# Fitting a helical minibinder to ribosomal protein uL5

Let's begin with the surface our binder covers: a stretch of beta sheet, bordered by loops and helical segments, where hydrophobic and aromatic side chains lie among polar and charged ones. It belongs to large ribosomal subunit protein uL5 from Thermoplasma volcanium.

Here is the target sequence: MNQMQEIIIDKVVVNIGVGQAGDRLTKAAKVLEMLTGHKPTQTLAKKSVRDFNIRKRLPIGVKVTLRKDDAVNFLNKALYVKDYKIPDYSFDKHGNAYFGISDYTDFKGMKYDPDIGIFGMDVAIVLKRRGGYRIEKRKIGKKTIPSSIRIKKDEAVEFLEKNFKVSVVR

And here is our starting design, a 76-residue minibinder: EFEFLRRAAREYRRNGFPDREIRDLLRMFMFRVLYLGEDADDVLDDFIDGDDDDDSESGRRVRRFYRILRRVMRNQ

Modelled complex:
Amino acid sequence: MNQMQEIIIDKVVVNIGVGQAGDRLTKAAKVLEMLTGHKPTQTLAKKSVRDFNIRKRLPIGVKVTLRKDDAVNFLNKALYVKDYKIPDYSFDKHGNAYFGISDYTDFKGMKYDPDIGIFGMDVAIVLKRRGGYRIEKRKIGKKTIPSSIRIKKDEAVEFLEKNFKVSVVR
Amino acid sequence: EFEFLRRAAREYRRNGFPDREIRDLLRMFMFRVLYLGEDADDVLDDFIDGDDDDDSESGRRVRRFYRILRRVMRNQ
């Protein structure tokens, strides 16, 4: 594989979905800042989704996007909580991996705070090729990226096994 | 509150999916639709009708999972 096809981490996205604005959303933001060291942003619903009773522009969660060393550092902490195990069904066909952590107090150094309560979070690992096109949300055609540039599931699994000590459960 | 998620979870348990797998796969779907703003039908099509031939046990389970989700969503 030439250097431009080398797989690297594009970003790690950490999201706490709350489904409503208010005090709980504020507490979720505090948790995420404590865990990542970055100020989170609110996730606004990008469109109305009748099946989920979500209206456009409703604040539904908070997120942090981590890149470079911040992404690597957080990912190692989150993987420790998961015992470095990711199910193979958590990979999509674009080579991204997703997992959830049910309770922020499972992170090392975090203690339960009754004023904050309990929150879980979703972690997305987004990979890219060093010279390749990054895959993000699309409204234009499902196959806008040539297959030779797309990161395949097996490549993503190998990358995480080699570089992050991940054990993919089949 | 997402009532259809409860209905989907009941259907998945009936079809032999463990709770952990149900939670993980639904979270991935919800993240793409709600956070990334992808169209729900397009996300389902990516998993159900993808152009890659993945006849492994894992691939069949994922397709079955999302076919059930599509059915539950259409029966609302």

Every structure and every change in binding we discuss comes from computation, with nothing measured at the bench. Each variant is built on the running best. For now that is the starting design, which cannot be placed on the target with any confidence.

## 1. Leucine 36 to alanine, methionine 73 to leucine

The binder bearing these two mutations is predicted to engage the target less tightly than the running best does. One trims a side chain on the binder's second helix, and the other introduces a branched one on its fourth. With no reliable placement, we cannot say which hurts.

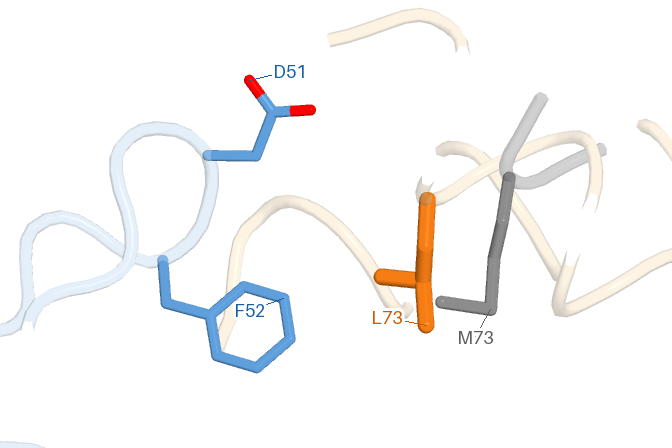
Methionine 73 to leucine beside target Asp51 and Phe52, with the old side chain gray, the new one orange and target residues blue. Here and below, any dashes link polar atoms that lie close in one sampled model; the text follows the consensus of the predictions, so the two can differ.

## 2. Phenylalanine 31 to tyrosine

Basically, phenylalanine 31 to tyrosine pushes predicted binding downward. The only addition is a hydroxyl on a ring in the second helix. Perhaps the extra polarity or length is unwelcome, but we have no trustworthy contacts to check.

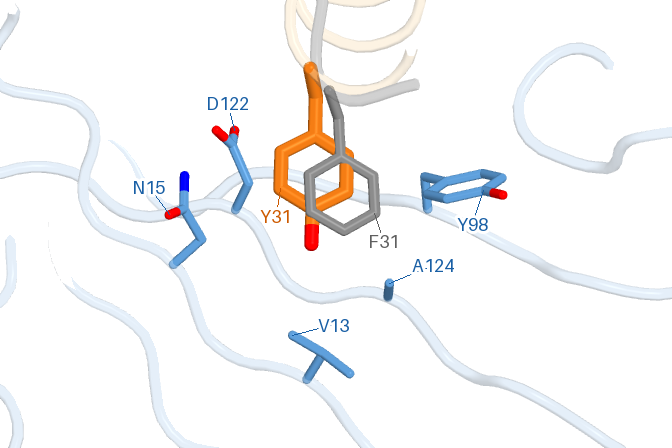
Phenylalanine 31 to tyrosine, with target Val13, Asn15 and Tyr98.

## 3. Phenylalanine 4 to tryptophan, phenylalanine 31 to arginine, serine 58 to glutamine

This variant's affinity is estimated to be lower than that of the running best. Side chains grow on the first and fourth helices, while a positive charge replaces the ring at 31. The complex remains uncertain, and the three effects cannot be separated.

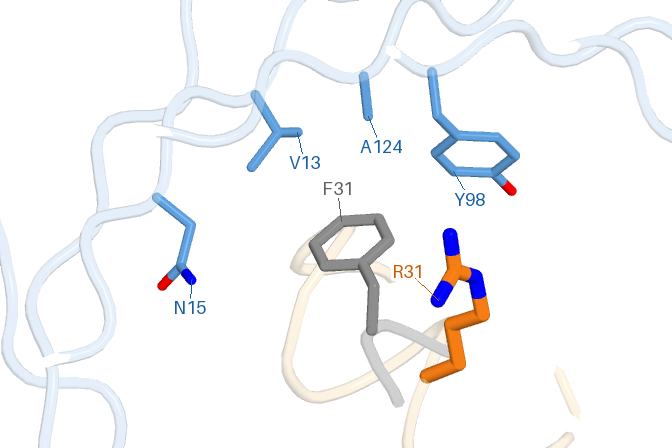
Phenylalanine 31 to arginine, with target Val13, Asn15, Tyr98 and Ala124.

## 4. Phenylalanine 4 to methionine, aspartate 24 to tyrosine, phenylalanine 31 to methionine

Following these mutations, we expect the binder to hold the target less tightly. Two rings become flexible chains, and an acid on the second helix becomes aromatic. Again Phe31 is replaced, though without a settled complex we cannot single it out.

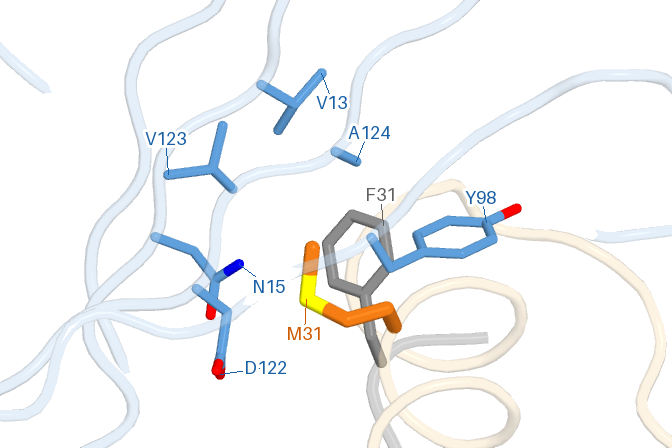
Phenylalanine 31 to methionine, with target Val13, Tyr98 and Asp122.

## 5. Aspartate 39 to leucine, methionine 73 to histidine

With this pair, the design likely ranks below the running best as a binder. A loop loses a negative charge and the fourth helix gains a polar ring. No dependable contacts explain the drop.

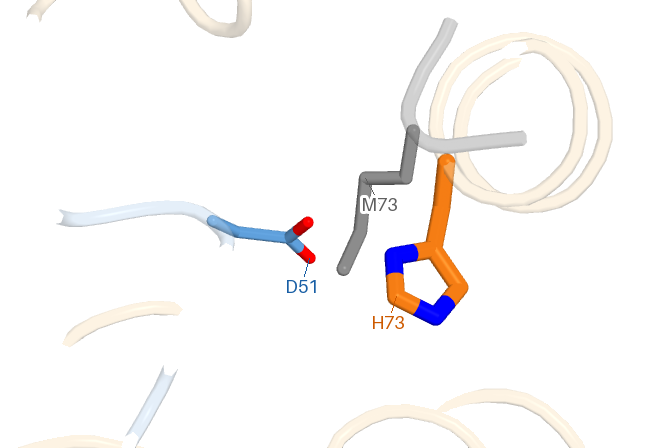
Methionine 73 to histidine beside target Asp51.

## 6. Asparagine 15 to alanine, leucine 34 to aspartate, glycine 59 to alanine

If these mutations go ahead, the running best is predicted to remain the better binder. All three lie in helices, which generally welcome alanine more than aspartate. But the binder still has no clear position on the target, so the cause stays open.

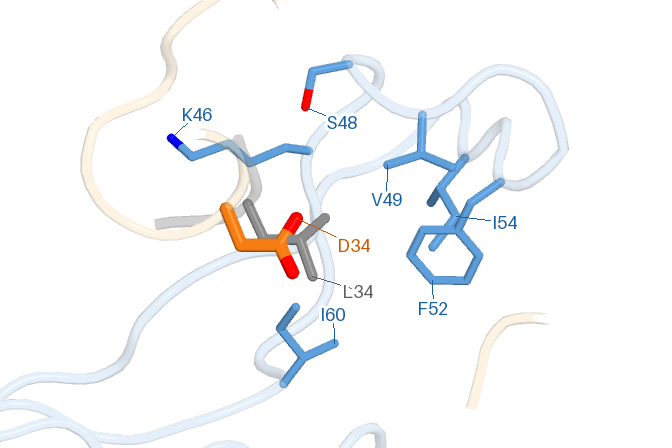
Leucine 34 to aspartate, with target Val49, Phe52 and Ile60.

## 7. Leucine 36 to phenylalanine

The binder bearing leucine 36 to phenylalanine is modelled as engaging the target more tightly, and it becomes the running best. We now have a complex we can read. The new ring, on the second helix, only grazes target Lys46, Tyr98, Ala124 and Val126. Its broad face may help seat the helix against the sheet, although such light contact hardly explains the gain.

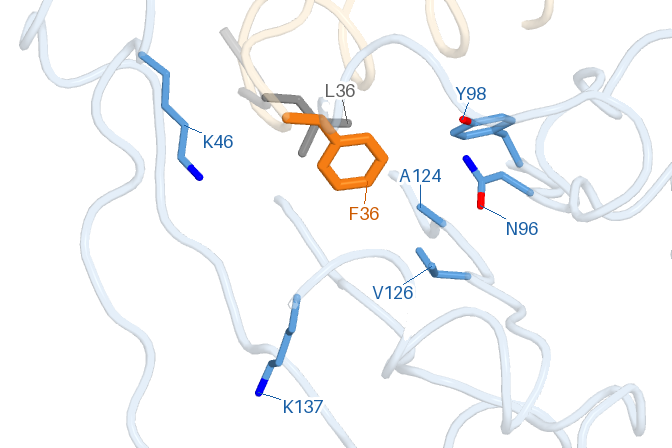
Leucine 36 to phenylalanine, with target Lys46, Tyr98, Ala124 and Val126.

## 8. Phenylalanine 31 to leucine

Put simply, phenylalanine 31 to leucine pushes computed binding downward. The ring lies across target Val13, Asn15, Tyr98, Asp122, Val123 and Ala124, whereas leucine reaches only Asn15 and Tyr98. Nearby, binder Tyr35 and Phe36 pick up target Gly17 and Val13, respectively, but binder Arg27 and Leu34 lose target Phe99 and Ile60. I infer that being hydrophobic is not enough here: this patch seems to suit a flat, nonpolar ring, which also fits the earlier replacements at 31.

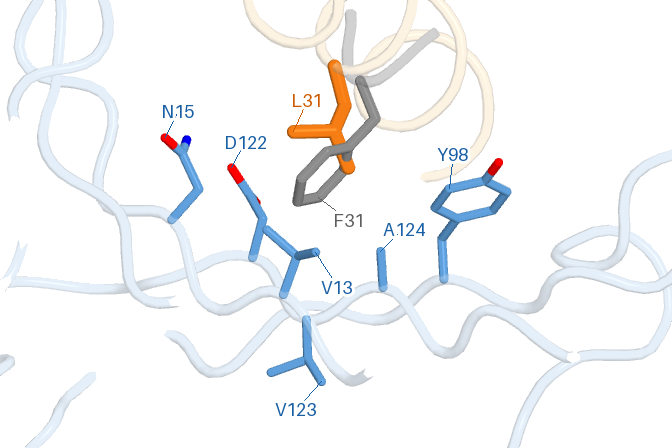
Phenylalanine 31 to leucine, with target Val13, Asn15, Tyr98 and Ala124.

## 9. Phenylalanine 36 to serine

The serine variant's affinity is estimated to be lower than that of the running best. The ring's glancing contacts give way to an uncertain placement of the whole binder. Since leucine also leaves it unsettled, aromatic bulk at 36 may matter more than those contacts suggest.

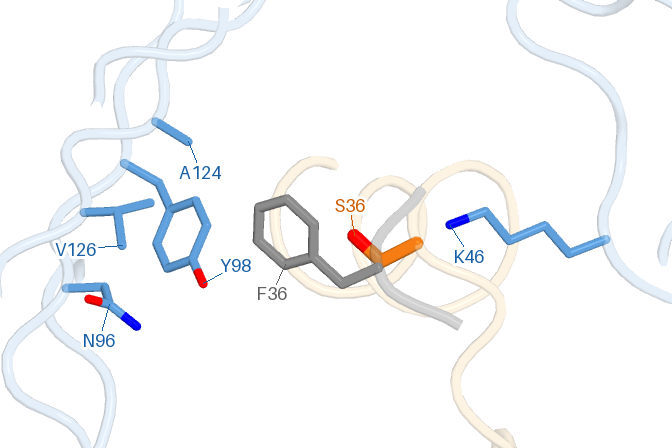
Phenylalanine 36 to serine, with target Tyr98, Ala124 and Val126.

## 10. Phenylalanine 4 to valine

Following phenylalanine 4 to valine, the binder is expected to bind about as tightly as the running best, which stays in place. From the first helix, either side chain rests against target Asp51 and Phe52, so the ring appears dispensable.

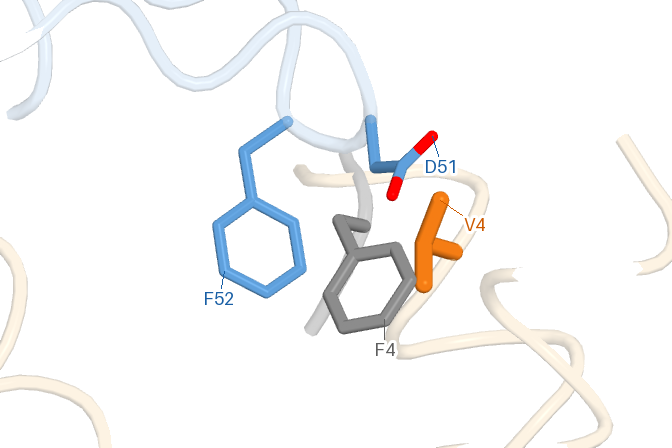
Phenylalanine 4 to valine beside target Asp51 and Phe52.

## 11. Phenylalanine 4 to alanine

With phenylalanine 4 to alanine, predicted binding ranks alongside that of the running best. Even a methyl group keeps the contacts with target Asp51 and Phe52, suggesting that size counts for little here. Phe4 stays.

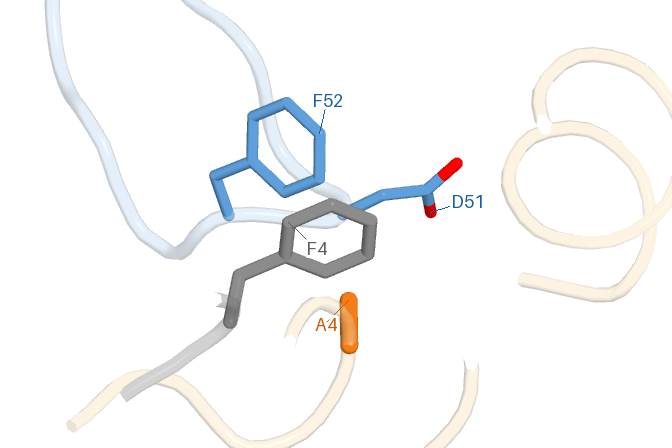
Phenylalanine 4 to alanine beside target Asp51 and Phe52.

## 12. Tyrosine 35 to phenylalanine

If tyrosine 35 to phenylalanine goes ahead, the running best is roughly matched in predicted binding, so it keeps its place. This second-helix ring still lies against target Asn15, Thr43 and Ile60, but its hydrogen bond to Asn15 disappears, and binder Gln76 leaves target Asp51. That bond apparently adds little, perhaps because water is an equally good partner.

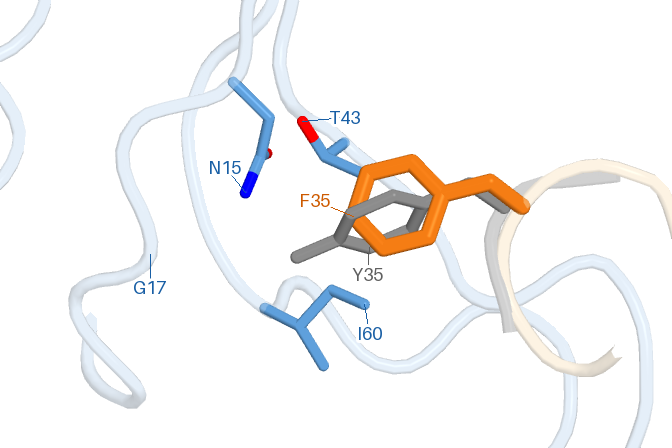
Tyrosine 35 to phenylalanine, with target Asn15, Thr43 and Ile60.

## 13. Tyrosine 35 to valine

The binder bearing tyrosine 35 to valine is predicted to engage the target far more tightly, and we carry it forward. Notice that valine touches less. It still meets target Asn15 but gives up the hydrogen bond, along with Thr43 and Ile60, and binder Leu34 loses target Val49. Meanwhile, binder Phe36 settles onto target Val13 and Ala124. A plausible reading is that either ring at 35 holds the helix off the sheet, and a smaller residue lets its neighbour move in.

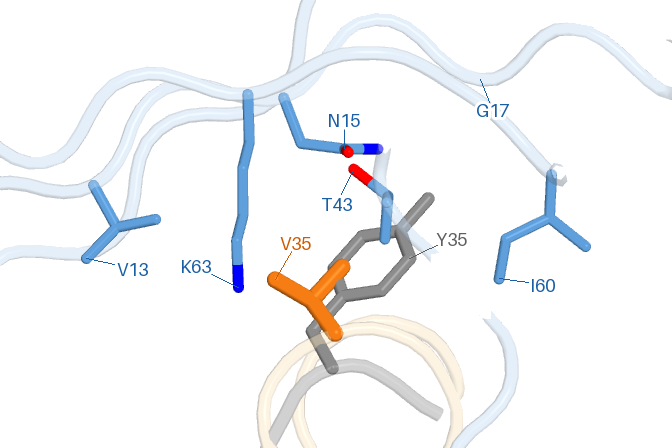
Tyrosine 35 to valine, with target Val13, Asn15, Thr43 and Ile60.

## 14. Glutamate 21 to asparagine, serine 58 to glycine, methionine 73 to isoleucine

Together, these mutations push modelled binding downward. Binder Asn21, on the second helix, keeps the contact with target Tyr89 and adds a hydrogen bond. However, glycine loses serine's hydrogen bond to target Asp88, and isoleucine only brushes target Asp51, where methionine sits snugly. Those losses, plus glycine's tendency to loosen helices, may outweigh the new bond.

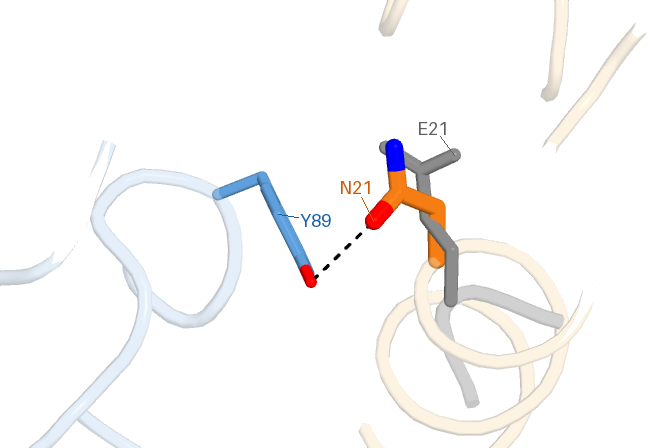
Glutamate 21 to asparagine beside target Tyr89.

## 15. Tyrosine 12 to alanine, isoleucine 48 to valine, serine 58 to threonine

This variant's affinity is estimated to be higher, and all three mutations join the running best. Binder positions 12 and 48, on the first and third helices, make no lasting target contact before or after. Threonine keeps the hydrogen bond to target Asp88 and, with its extra methyl group, also nestles against Asp88 and Tyr89. That is a tempting explanation, but no variant isolates it.

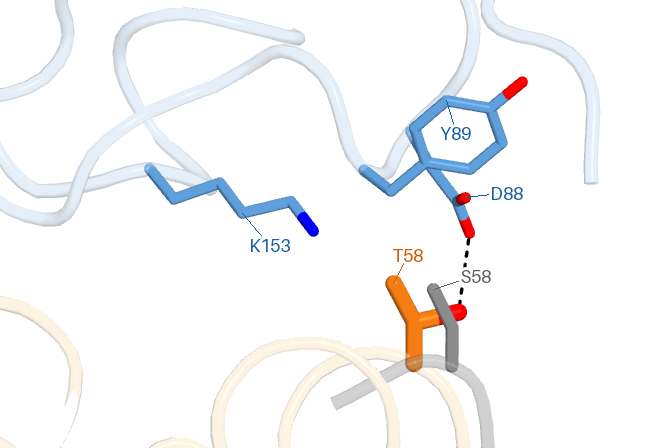
Serine 58 to threonine, with target Asp88, Tyr89 and Lys153.

## 16. Leucine 34 to aspartate

Following leucine 34 to aspartate, we expect binding about as tight as that of the running best, and leucine stays. Leucine touches target Val49, Phe52 and Ile60, while aspartate retains only Ile60. Binder Phe2 and Val33 also lose target Ile54 and Phe52, respectively. A new backbone hydrogen bond between binder Gly37 and target Lys46 may compensate.

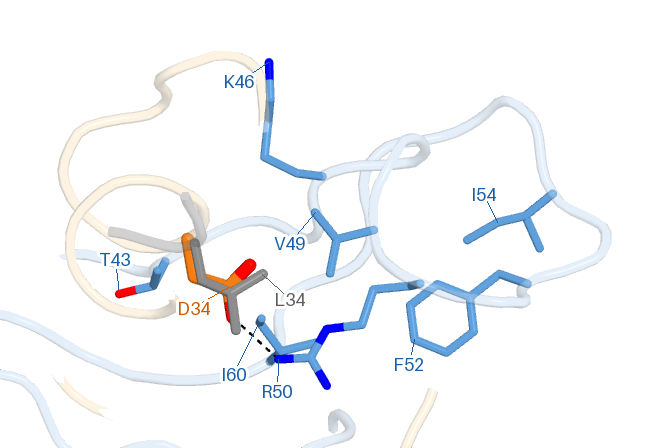
Leucine 34 to aspartate, with target Lys46, Val49, Phe52 and Ile60.

## 17. Phenylalanine 2 to proline, glutamate 21 to methionine

With these mutations, the design is predicted to rank above the running best as a binder, and both are kept. In the binder's opening loop, position 2 shifts from target Ile54 to Phe52. Methionine lies against target Tyr89 as glutamate does, and binder Gln76 gains a hydrogen bond to target Asp51. An uncharged, sulfur-containing chain may suit the tyrosine ring better, but either mutation could be responsible.

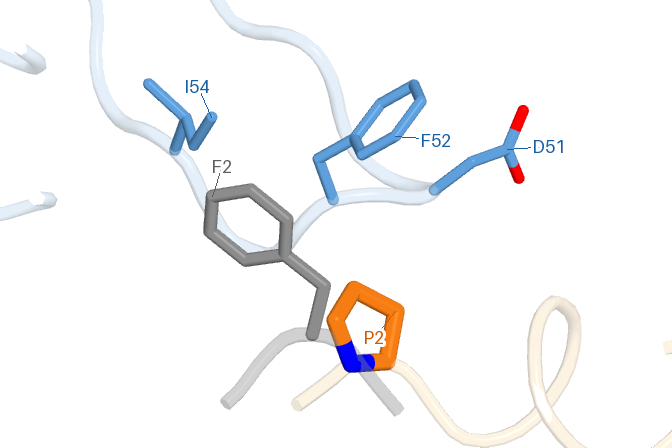
Phenylalanine 2 to proline, with target Asp51, Phe52 and Ile54.

## What this target wants

That last variant is our overall best, predicted to bind far better than the start. It carries Pro2, Ala12, Met21, Val35, Phe36, Val48 and Thr58.

Here is its sequence: EPEFLRRAAREARRNGFPDRMIRDLLRMFMFRVLVFGEDADDVLDDFVDGDDDDDSETGRRVRRFYRILRRVMRNQ

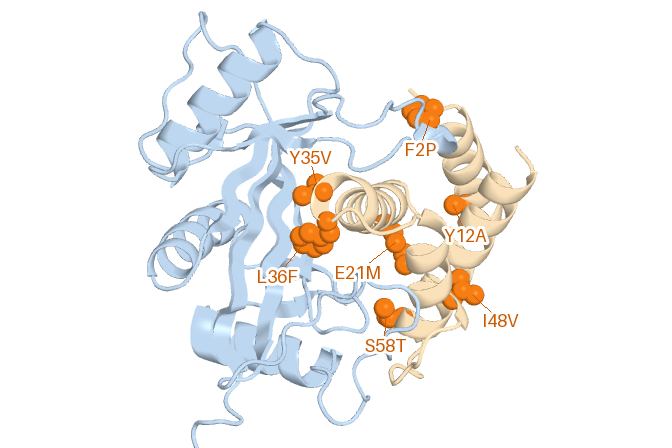
The whole final complex, with the target pale blue, the binder pale orange and side chains that differ from the start as orange spheres.

The predictions favor an interface centred on the binder's second helix. They prefer phenylalanine at 31 and 36, over the sheet around target Val13 and Ala124, with compact valine at 35.

Around target Asp88 and Tyr89, they favor designs with a side chain that both hydrogen-bonds and packs at binder position 58, and a nonpolar one at 21, although neither is tested alone. Complementary charges surround the modelled core: binder Arg27, Arg32, Asp39 and Asp54 pair with target Asp122, Asp92, Lys47 and Lys153, respectively, with their individual worth unknown.

Binder position 4 tolerates smaller side chains, and 34 accepts aspartate in a later design. What the predictions discourage is replacing the plain ring at 31, shrinking the one at 36, or crowding them with another ring at 35.